# Fitting a nanobody to a DUF3509 protein

How do you cover an oily surface without stranding the charges beside it? That is the problem posed by our target, a DUF3509 domain-containing protein from Pseudomonas tohonis, where leucines and acidic side chains share a helix. Every structure and binding outcome here comes from computation, not measurement.

Our target: MHGQPSALDIQMTLQGRLPGCEVSVAFEGDDRFALHILNGATGEAFSVPGLPLAEYGSRRRLAKLGKQIFEDMVLLKAGVPIGRIHRQGTAIASTSDPRVPPGSAPARQG

Our starting nanobody: QVQLQESGGGLVQAGGSLRLSCAASGNSFSLRFIGWYRQAPGKEREFVAAITRFQMKRYADSVKGRFTISRDNAKNTVYLQMNSLKPEDTAVYYCASLFRDYWGQGTQVTVSS

Co-folded model of the target and the binder:
């Protein structure tokens, strides 16, 4: 069956890839959908509008989308948004912080 | 290769607003994370905001509620709308690709009291 996934199909597939999250689905017209994702462990919520059904409207592509969202959630929380560097006596801000510009040492190019 | 170019900086009075743009070229829109960082004289570079390909957003606590990050996929451009600016926001603002270690050259924002 090549029909478009139901809201329930999308919800269940994405929740399978997003442990601890509640996923709500809203269709935007007949060719797009939006997600609202609540992380039950942290209380944080995200909205992902304008997802094309042509790009994500199969079980395989929804599973891939869920994996990509999960990876981005983890990286965004743990590795990207550092407002201040920890004071716990590490050199992480000076040596291993992936956000340090390459001008501090010859950077690997390309 | 990815090139990132910031624009939109300038001089503004406290309480004012500016909108920064980060234009990406090449194959750049496949980049998963674009972020804004800033560096004031004599201080370390600090995170300001980030946005993913899927419009997921995160802000530093110091700017939350005042700054809004957004992404225009068709133009390969990320924006930082900065409202209610304070003198403490004075810095060079950089956009960066977080997984590809590409940085723009920076745009100066100066907020006068």
């Amino acid at each position: 069956m090549h029909g478009q996934p139901s809201a329930l199909d999308i919800q269940m597939t994405l929740q399978g890839r997003l442990p601890g999250c509640e996923v709500s689905v809203a269709f935007e017209g007949d060719d797009r959908f939006a997600l609202h994702i609540l992380n039950g462990a942290t209380g944080e919520a995200f909205s992902v509008p304008g997802l094309p059904l042509a790009e994500y409207g199969s079980r395989r592509r929804l599973a891939k989308l869920g994996k990509q969202i999960f990876e981005d959630m983890v990286l965004l929380k743990a590795g990207v948004p550092i407002g201040r560097i920890h004071r716990q006596g590490t050199a992480i801000a000076s040596t291993s912080d992936p956000r340090v510009p390459p001008g501090s040492a010859p950077a690997r190019q390309g | 290769q990815v090139q990132l170019q910031e624009s939109g900086g300038g001089l503004v009075q406290a309480g004012g607003s500016l909108r920064l743009s980060c234009a990406a070229s090449g194959n750049s829109f496949s980049l998963r994370f674009i972020g804004w960082y800033r560096q004031a004289p004599g201080k370390e570079r600090e995170f300001v905001a980030a946005i993913t390909r899927f419009q997921m957003k995160r802000y530093a606590d110091s700017v939350k509620g005042r700054f809004t990050i957004s992404r225009d996929n068709a133009k390969n451009t990320v924006y930082l709308q900065m409202n209610s600016l304070k003198p403490e926001d004075t810095a060079v603002y950089y956009c960066a690709s977080l997984f590809r270690d590409y940085w723009g050259q920076g745009t100066q924002v100066t907020v006068s009291s």

Numbering is sequential along each chain, not by an antibody scheme. We change only the binder, and a variant replaces our working design only if it is predicted to bind better.

## 1. Positions 33, 58, 97 and 101

We change Phe33 to Tyr, Arg58 to Tyr, Ser97 to Arg and Asp101 to Asn. Phe33, in CDR1, covers target Asp72, Leu75, Leu76 and Val80; Arg58, in CDR2, pairs with target Glu44. Both CDR3 positions lack steady partners.

Together, these changes are predicted to be detrimental to binding. Tyr33 hydrogen-bonds to Asp72, but perhaps that cannot repay the lost salt bridge and Val80 contact.

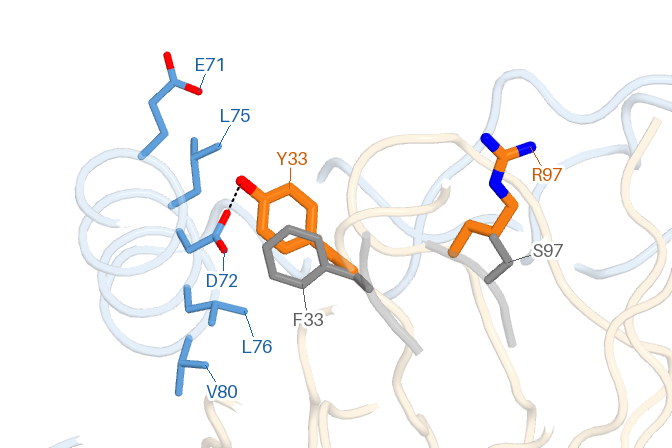
Phe33 to Tyr and Ser97 to Arg, with old side chains gray, new ones orange, and target residues including Asp72 and Leu75 blue. Only one of the repeated predictions is pictured each time, with dashes for its possible hydrogen bonds; the description keeps to bonds found in a majority of the models.

## 2. Positions 53 and 97

Now take Arg53 to Pro in CDR2, with Ser97 to Lys. Neither original steadily touches the target.

Set against the working design, predicted binding is far inferior, with no reliable placement. Lost contacts don't explain this, though proline may distort the loop.

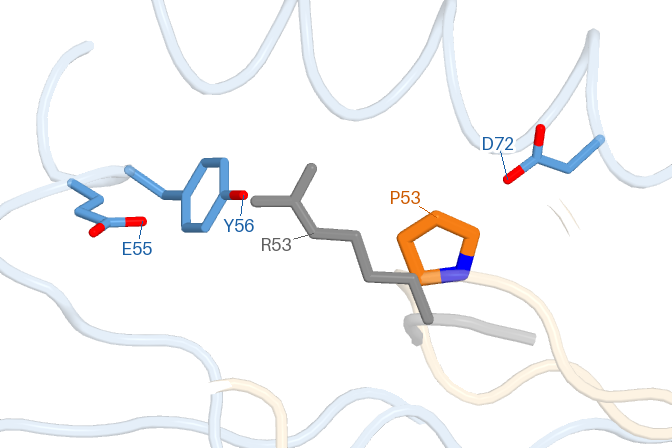
Arg53 to Pro, with target Glu55, Tyr56 and Asp72.

## 3. Positions 50 and 58

Within CDR2, we change Ala50 to Gly and Arg58 to Asn. Ala50 grazes target Leu76, while Arg58 rests on it and pairs with target Glu44.

Predicted binding improves, and we keep both changes. In a shifted pose, Asn58 hydrogen-bonds to Leu76's backbone, and binder Arg100 to that of target Ala78. Smaller side chains may let the binder settle more favorably, even without the salt bridge.

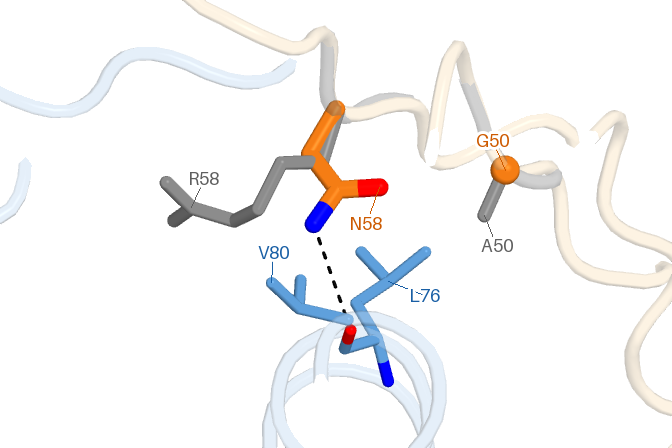
Arg58 to Asn and Ala50 to Gly near target Leu76 and Val80, with the old binder overlaid on the new pose.

## 4. Positions 50 and 53

Next come Gly50 to Arg and Arg53 to Leu. The originals only brush target Leu76 and Asp72, respectively.

Given these changes, we would expect greatly diminished binding. No convincing complex emerges, possibly because arginine needs room that glycine does not.

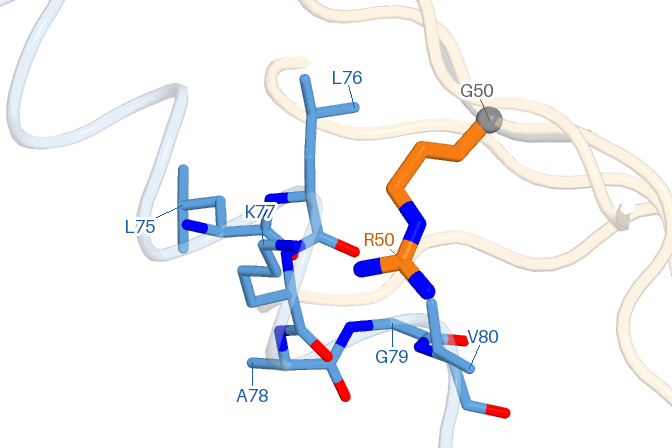
Gly50 to Arg, overlaid on the earlier pose near target Leu75 through Val80.

## 5. Positions 33, 53, 57 and 100

We combine Phe33 to Met, Arg53 to Ile, Lys57 to Tyr and Arg100 to Ile. Phe33 meets target Leu75, Leu76 and Gly79, while Arg53 and Lys57 make glancing contacts. Arg100, in CDR3, hydrogen-bonds to the target backbone at Ala78, Gly79 and Pro81.

The combination is predicted to be highly detrimental. Met33 keeps both leucine contacts and Tyr57 reaches target Phe46, but Ile100 disengages. Losing those backbone bonds is a plausible cause.

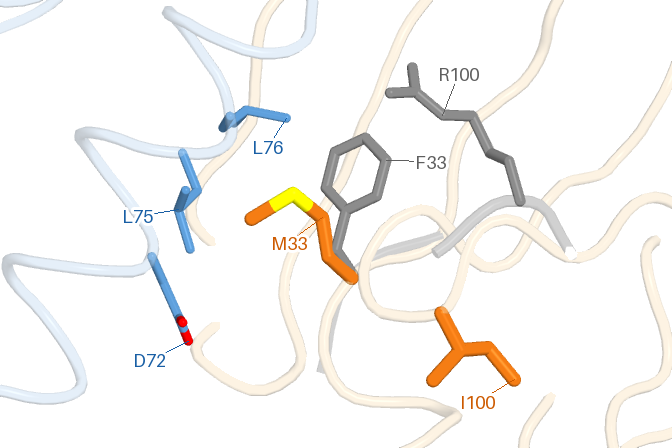
Arg100 to Ile and Phe33 to Met, with target Asp72, Leu75 and Leu76 and the old binder overlaid on the new pose.

## 6. Position 52

Consider Thr52 to Arg alone. This CDR2 threonine hydrogen-bonds to target Asp72 and lies against target Leu76.

Against the working design, modelled binding is far inferior, with no dependable pose. Arginine might seem suited to an acid, but probably doesn't fit here.

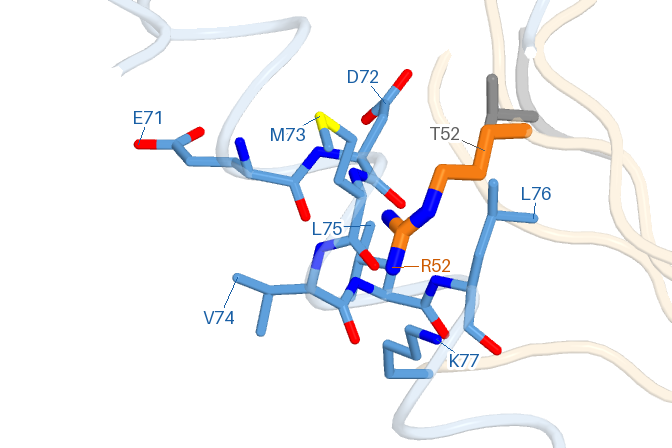
Thr52 to Arg, overlaid on the earlier pose near target Asp72 and Leu76.

## 7. Position 58

We change Asn58 to Leu, where the amide hydrogen-bonds to the backbone of target Leu76.

Predicted binding deteriorates sharply, and placement becomes uncertain. Leucine is similar in size, so the missing polar group is the likely reason.

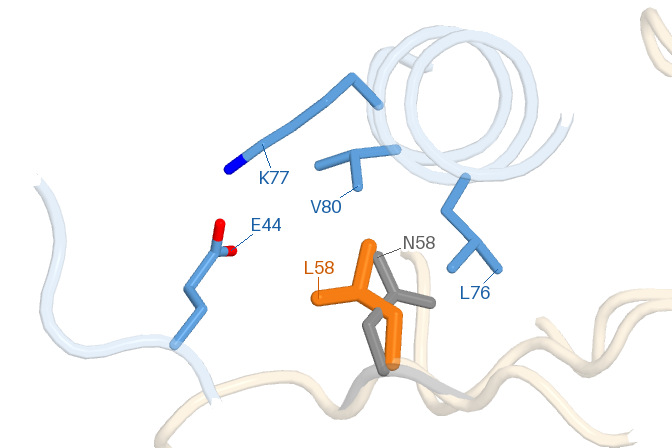
Asn58 to Leu, overlaid on the earlier pose near target Leu76 and Lys77.

## 8. Positions 33 and 98

Now try Phe33 to Leu and, in CDR3, Leu98 to Phe. Both originals touch target Leu75; Phe33 also reaches Leu76 and Gly79.

Here we would expect diminished binding. Phe98 adds target Val80 and Pro81, but Leu33 loses Gly79, and binder Thr52 and Arg100 each give up hydrogen bonding. The shifted pose may cost more than it gains.

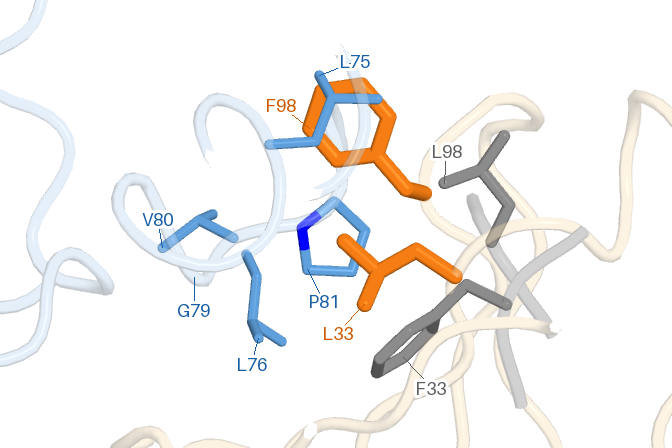
Leu98 to Phe and Phe33 to Leu, with target Leu75, Leu76, Val80 and Pro81.

## 9. Positions 54, 55, 56 and 99

We change Phe54 to Lys, Gln55 to Phe, Met56 to Phe and Phe99 to Gln. In CDR2, Phe54 touches target Leu51, Leu65 and Gln68, Gln55 skims Ser47, and Met56 nestles among Phe46, Val48, Ile69, Asp72 and Met73. Phe99 meets target Arg87.

This set is predicted to harm binding. Phe55 and Phe56 cover the largely hydrophobic patch, and Lys54 bonds to target Tyr56. But Gln99 disengages and binder Asn58 loses its backbone bond, which may outweigh the new packing.

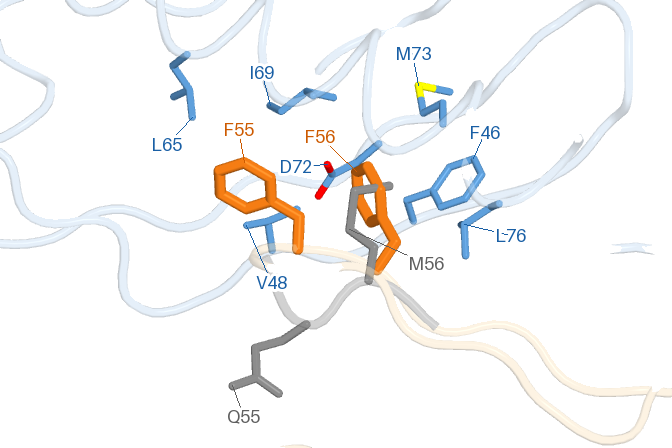
Met56 to Phe and Gln55 to Phe near target Phe46, Val48 and Ile69, with the old binder overlaid on the new pose.

## 10. Positions 53, 56, 57 and 101

Take Arg53 to Gly, Met56 to Val, Lys57 to Tyr and Asp101 to Gly. Only Met56, on that hydrophobic patch, is substantially engaged.

Compared with the working design, computed binding is far inferior, without a trustworthy pose. Valine may be too short, and the glycines may loosen their loops.

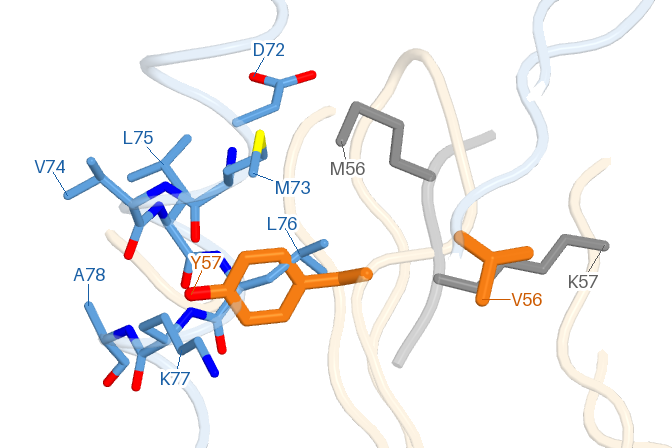
Met56 to Val and Lys57 to Tyr, overlaid on the earlier pose with target Asp72 through Ala78.

## 11. Positions 50, 51, 56 and 99

Here we make Gly50 to Asn, Ile51 to Leu, Met56 to Trp and Phe99 to Trp. Gly50 and Ile51 graze target Leu76, Met56 occupies its patch, and Phe99 touches target Arg87.

Modelled binding deteriorates greatly, leaving no clear placement. Added bulk may crowd the interface, though we cannot blame any single change.

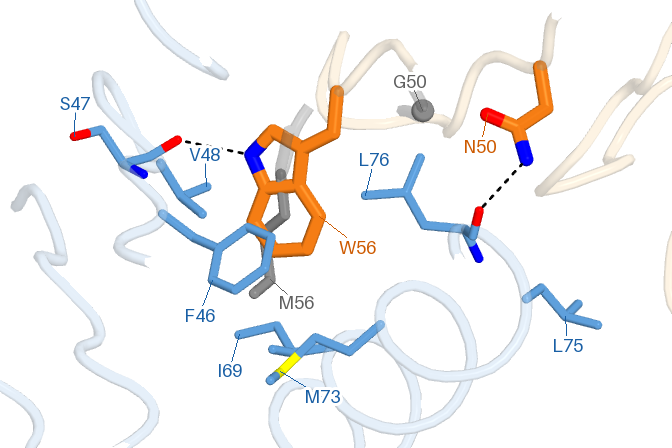
Met56 to Trp and Gly50 to Asn, with target Phe46, Met73 and Leu76.

## 12. Position 51

What about Ile51 to Tyr? This CDR2 isoleucine scarcely reaches target Leu76.

The prediction is for greatly diminished binding. Tyr51 remains peripheral, but the pose moves: binder Arg53 pairs with target Asp72, while Arg100 loses its bond to target Gly79. The effect is probably indirect, perhaps through loop shape.

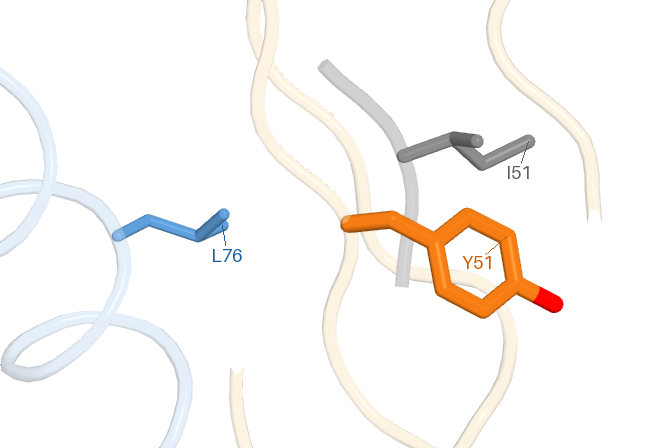
Ile51 to Tyr, with target Leu76.

## 13. Positions 32, 52, 54 and 101

We combine Arg32 to Tyr, Thr52 to Ser, Phe54 to Glu and Asp101 to Tyr. Arg32, in CDR1, forms salt bridges with target Glu71 and Asp72. Thr52 also bonds to Asp72, Phe54 leans on target leucines, and Asp101 lacks a steady partner.

These changes are predicted to be severely detrimental, and no credible pose appears. Removing a cation and adding an anion near an acidic helix is likely unfavorable.

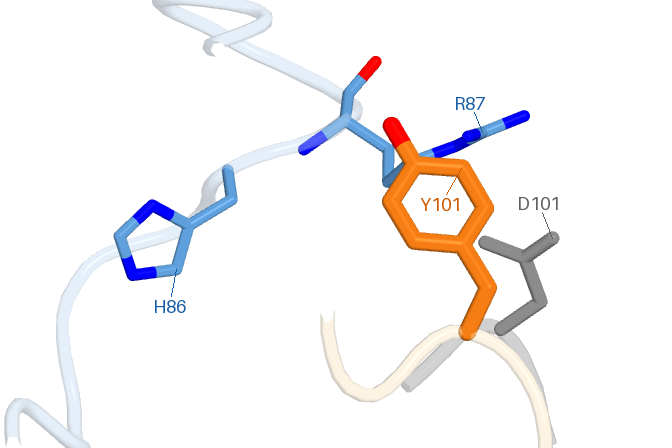
Asp101 to Tyr, overlaid on the earlier pose near target His86 and Arg87.

## 14. Positions 56 and 100

Next are Met56 to Arg and Arg100 to Ser. The originals engage the target's hydrophobic patch and loop backbone, respectively.

Beside the working design, predicted binding is far inferior, with the pose unresolved. We are probably burying a charge while shortening a useful hydrogen-bond donor.

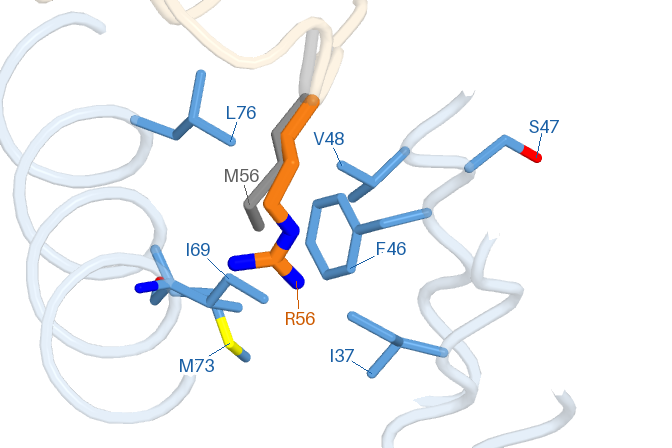
Met56 to Arg, overlaid on the earlier pose near target Phe46, Val48, Ile69 and Met73.

## 15. Positions 52 and 57

We change Thr52 to Asn and Lys57 to Arg. Thr52 bonds to target Asp72 and fits against both it and Leu76, which Lys57 only brushes.

Computed binding deteriorates markedly. Asn52 keeps the hydrogen bond but loses the packing, and Arg57 stays marginal. Threonine's shape may matter as well as its polarity.

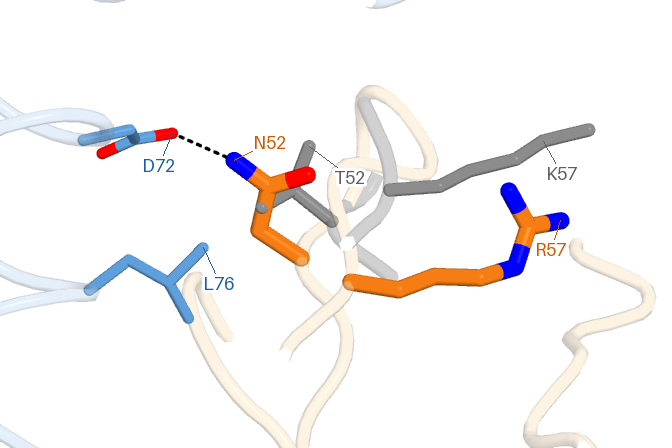
Thr52 to Asn and Lys57 to Arg, with target Asp72 and Leu76.

## 16. Positions 58 and 98

Consider Asn58 to His and Leu98 to Tyr. Asn58 bonds to target Leu76's backbone, and Leu98 touches target Leu75.

Given this pair, we would expect weaker binding. Tyr98 retains its contact, but His58 merely grazes Leu76, again suggesting that asparagine's bond helps.

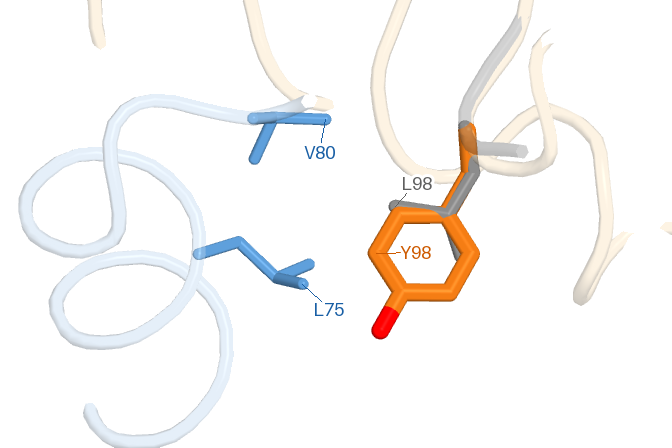
Leu98 to Tyr near target Leu75 and Val80, with the old binder overlaid on the new pose.

## 17. Position 33

Now we change Phe33 to Ala. The ring lies across target Leu75, Leu76 and Gly79.

This change is predicted to be beneficial, and we keep it. Ala33 retains only Leu75. As the pose shifts, binder Arg53 pairs with target Asp72 and Leu98 reaches target Leu76, although Thr52 and Asn58 lose their hydrogen bonds. Removing the ring may permit a better overall fit.

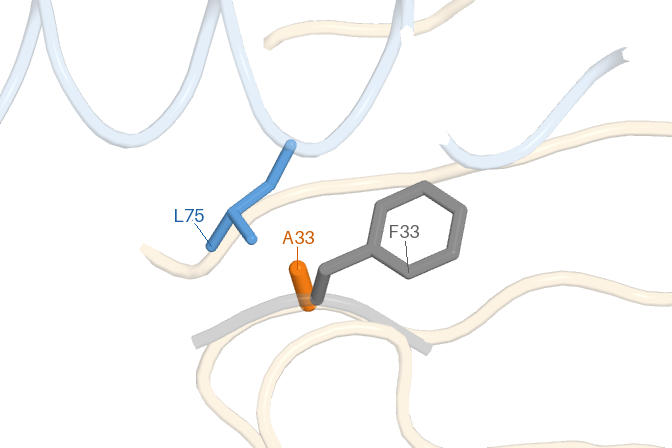
Phe33 to Ala near target Leu75, with the old binder overlaid on the new pose.

## 18. Positions 53 and 54

Take Arg53 to Leu and Phe54 to Trp. Arg53 now touches target Gln68 and pairs with Asp72; Phe54 contacts target Val48, Leu65, Gln68 and Ile69.

Against the working design, modelled binding is far inferior. Trp54 hydrogen-bonds to Asp72, but Leu53 disengages and binder Ala33 leaves target Leu75. The larger ring may displace the binder without compensating for the lost salt bridge.

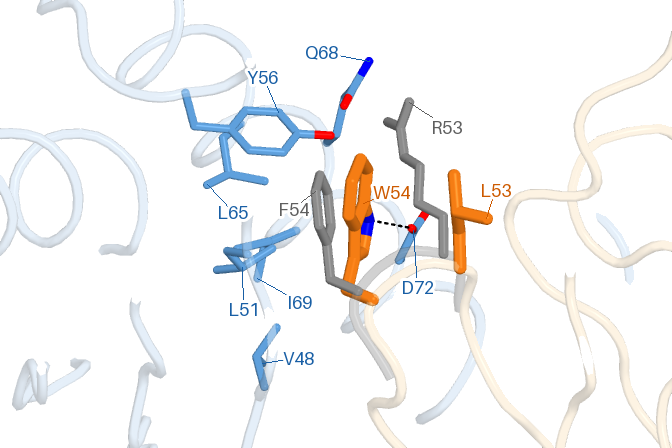
Phe54 to Trp and Arg53 to Leu, with target Val48, Leu65, Ile69 and Asp72.

## 19. Positions 33, 53, 99 and 102

We combine Ala33 to Ile, Arg53 to Val, Phe99 to Tyr and Tyr102 to Ala. Ala33 and Phe99 touch target Leu75, Arg53 pairs with target Asp72, and Tyr102 has no steady partner.

Predicted binding improves, and all four changes stay. Ile33 spans target Asp72, Leu75 and Leu76. Tyr99 hydrogen-bonds to Asp72 while resting on target Leu75 and Ile82. These gains may offset the salt bridge that Val53 cannot make, though no change is tested alone.

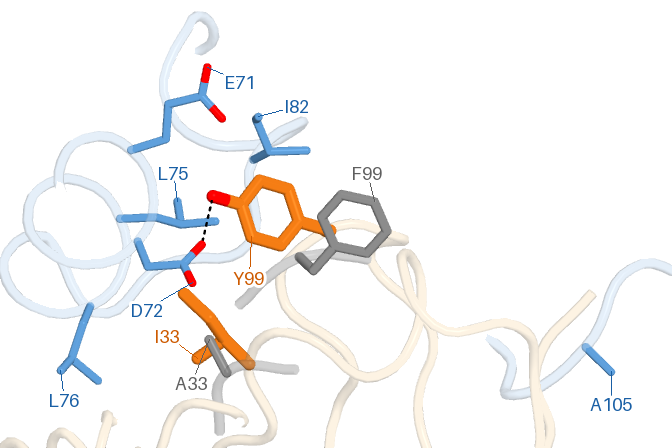
Phe99 to Tyr and Ala33 to Ile, with target Asp72, Leu75, Leu76 and Ile82.

## What this target wants

That variant is our best, with a confidently modelled interface and predicted binding far better than at the start.

Its sequence: QVQLQESGGGLVQAGGSLRLSCAASGNSFSLRIIGWYRQAPGKEREFVAGITVFQMKNYADSVKGRFTISRDNAKNTVYLQMNSLKPEDTAVYYCASLYRDAWGQGTQVTVSS

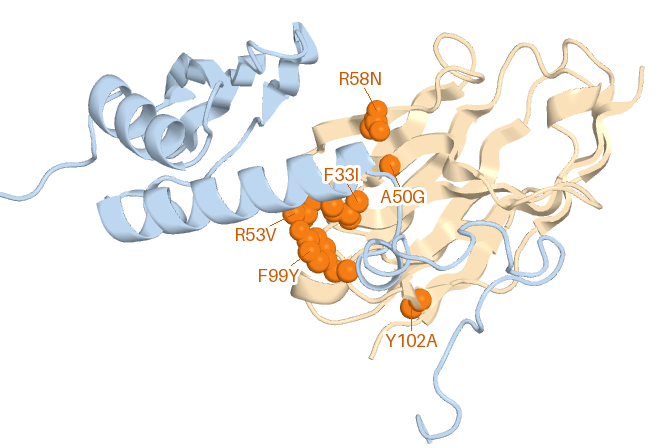
The final complex, with the target pale blue, the binder pale orange and side chains that differ from the start as orange spheres.

The predictions favor hydrophobic binder residues, Phe54 and Met56, on the target patch around Val48 and Ile69, with Ile33 and Leu98 against target Leu75. They favor polar partners for the neighboring acids: Arg32 for target Glu71 and Asp72, and Tyr99's hydroxyl for Asp72. Small Gly50 accompanies Asn58, whose amide bonds to the target backbone. Further along, framework Tyr37 bonds to target Gly79, and Asp101 pairs with target Arg84.

They disfavor tyrosine at binder position 51, arginine at 52 and leucine at 58. Less certainly, because the changes come in groups, they disfavor bulk at 50, charge at 54 or 56, and losing Arg100. Overall, they favor side chains that cover the oily surface without crowding it and leave the target's acids and exposed backbone with partners.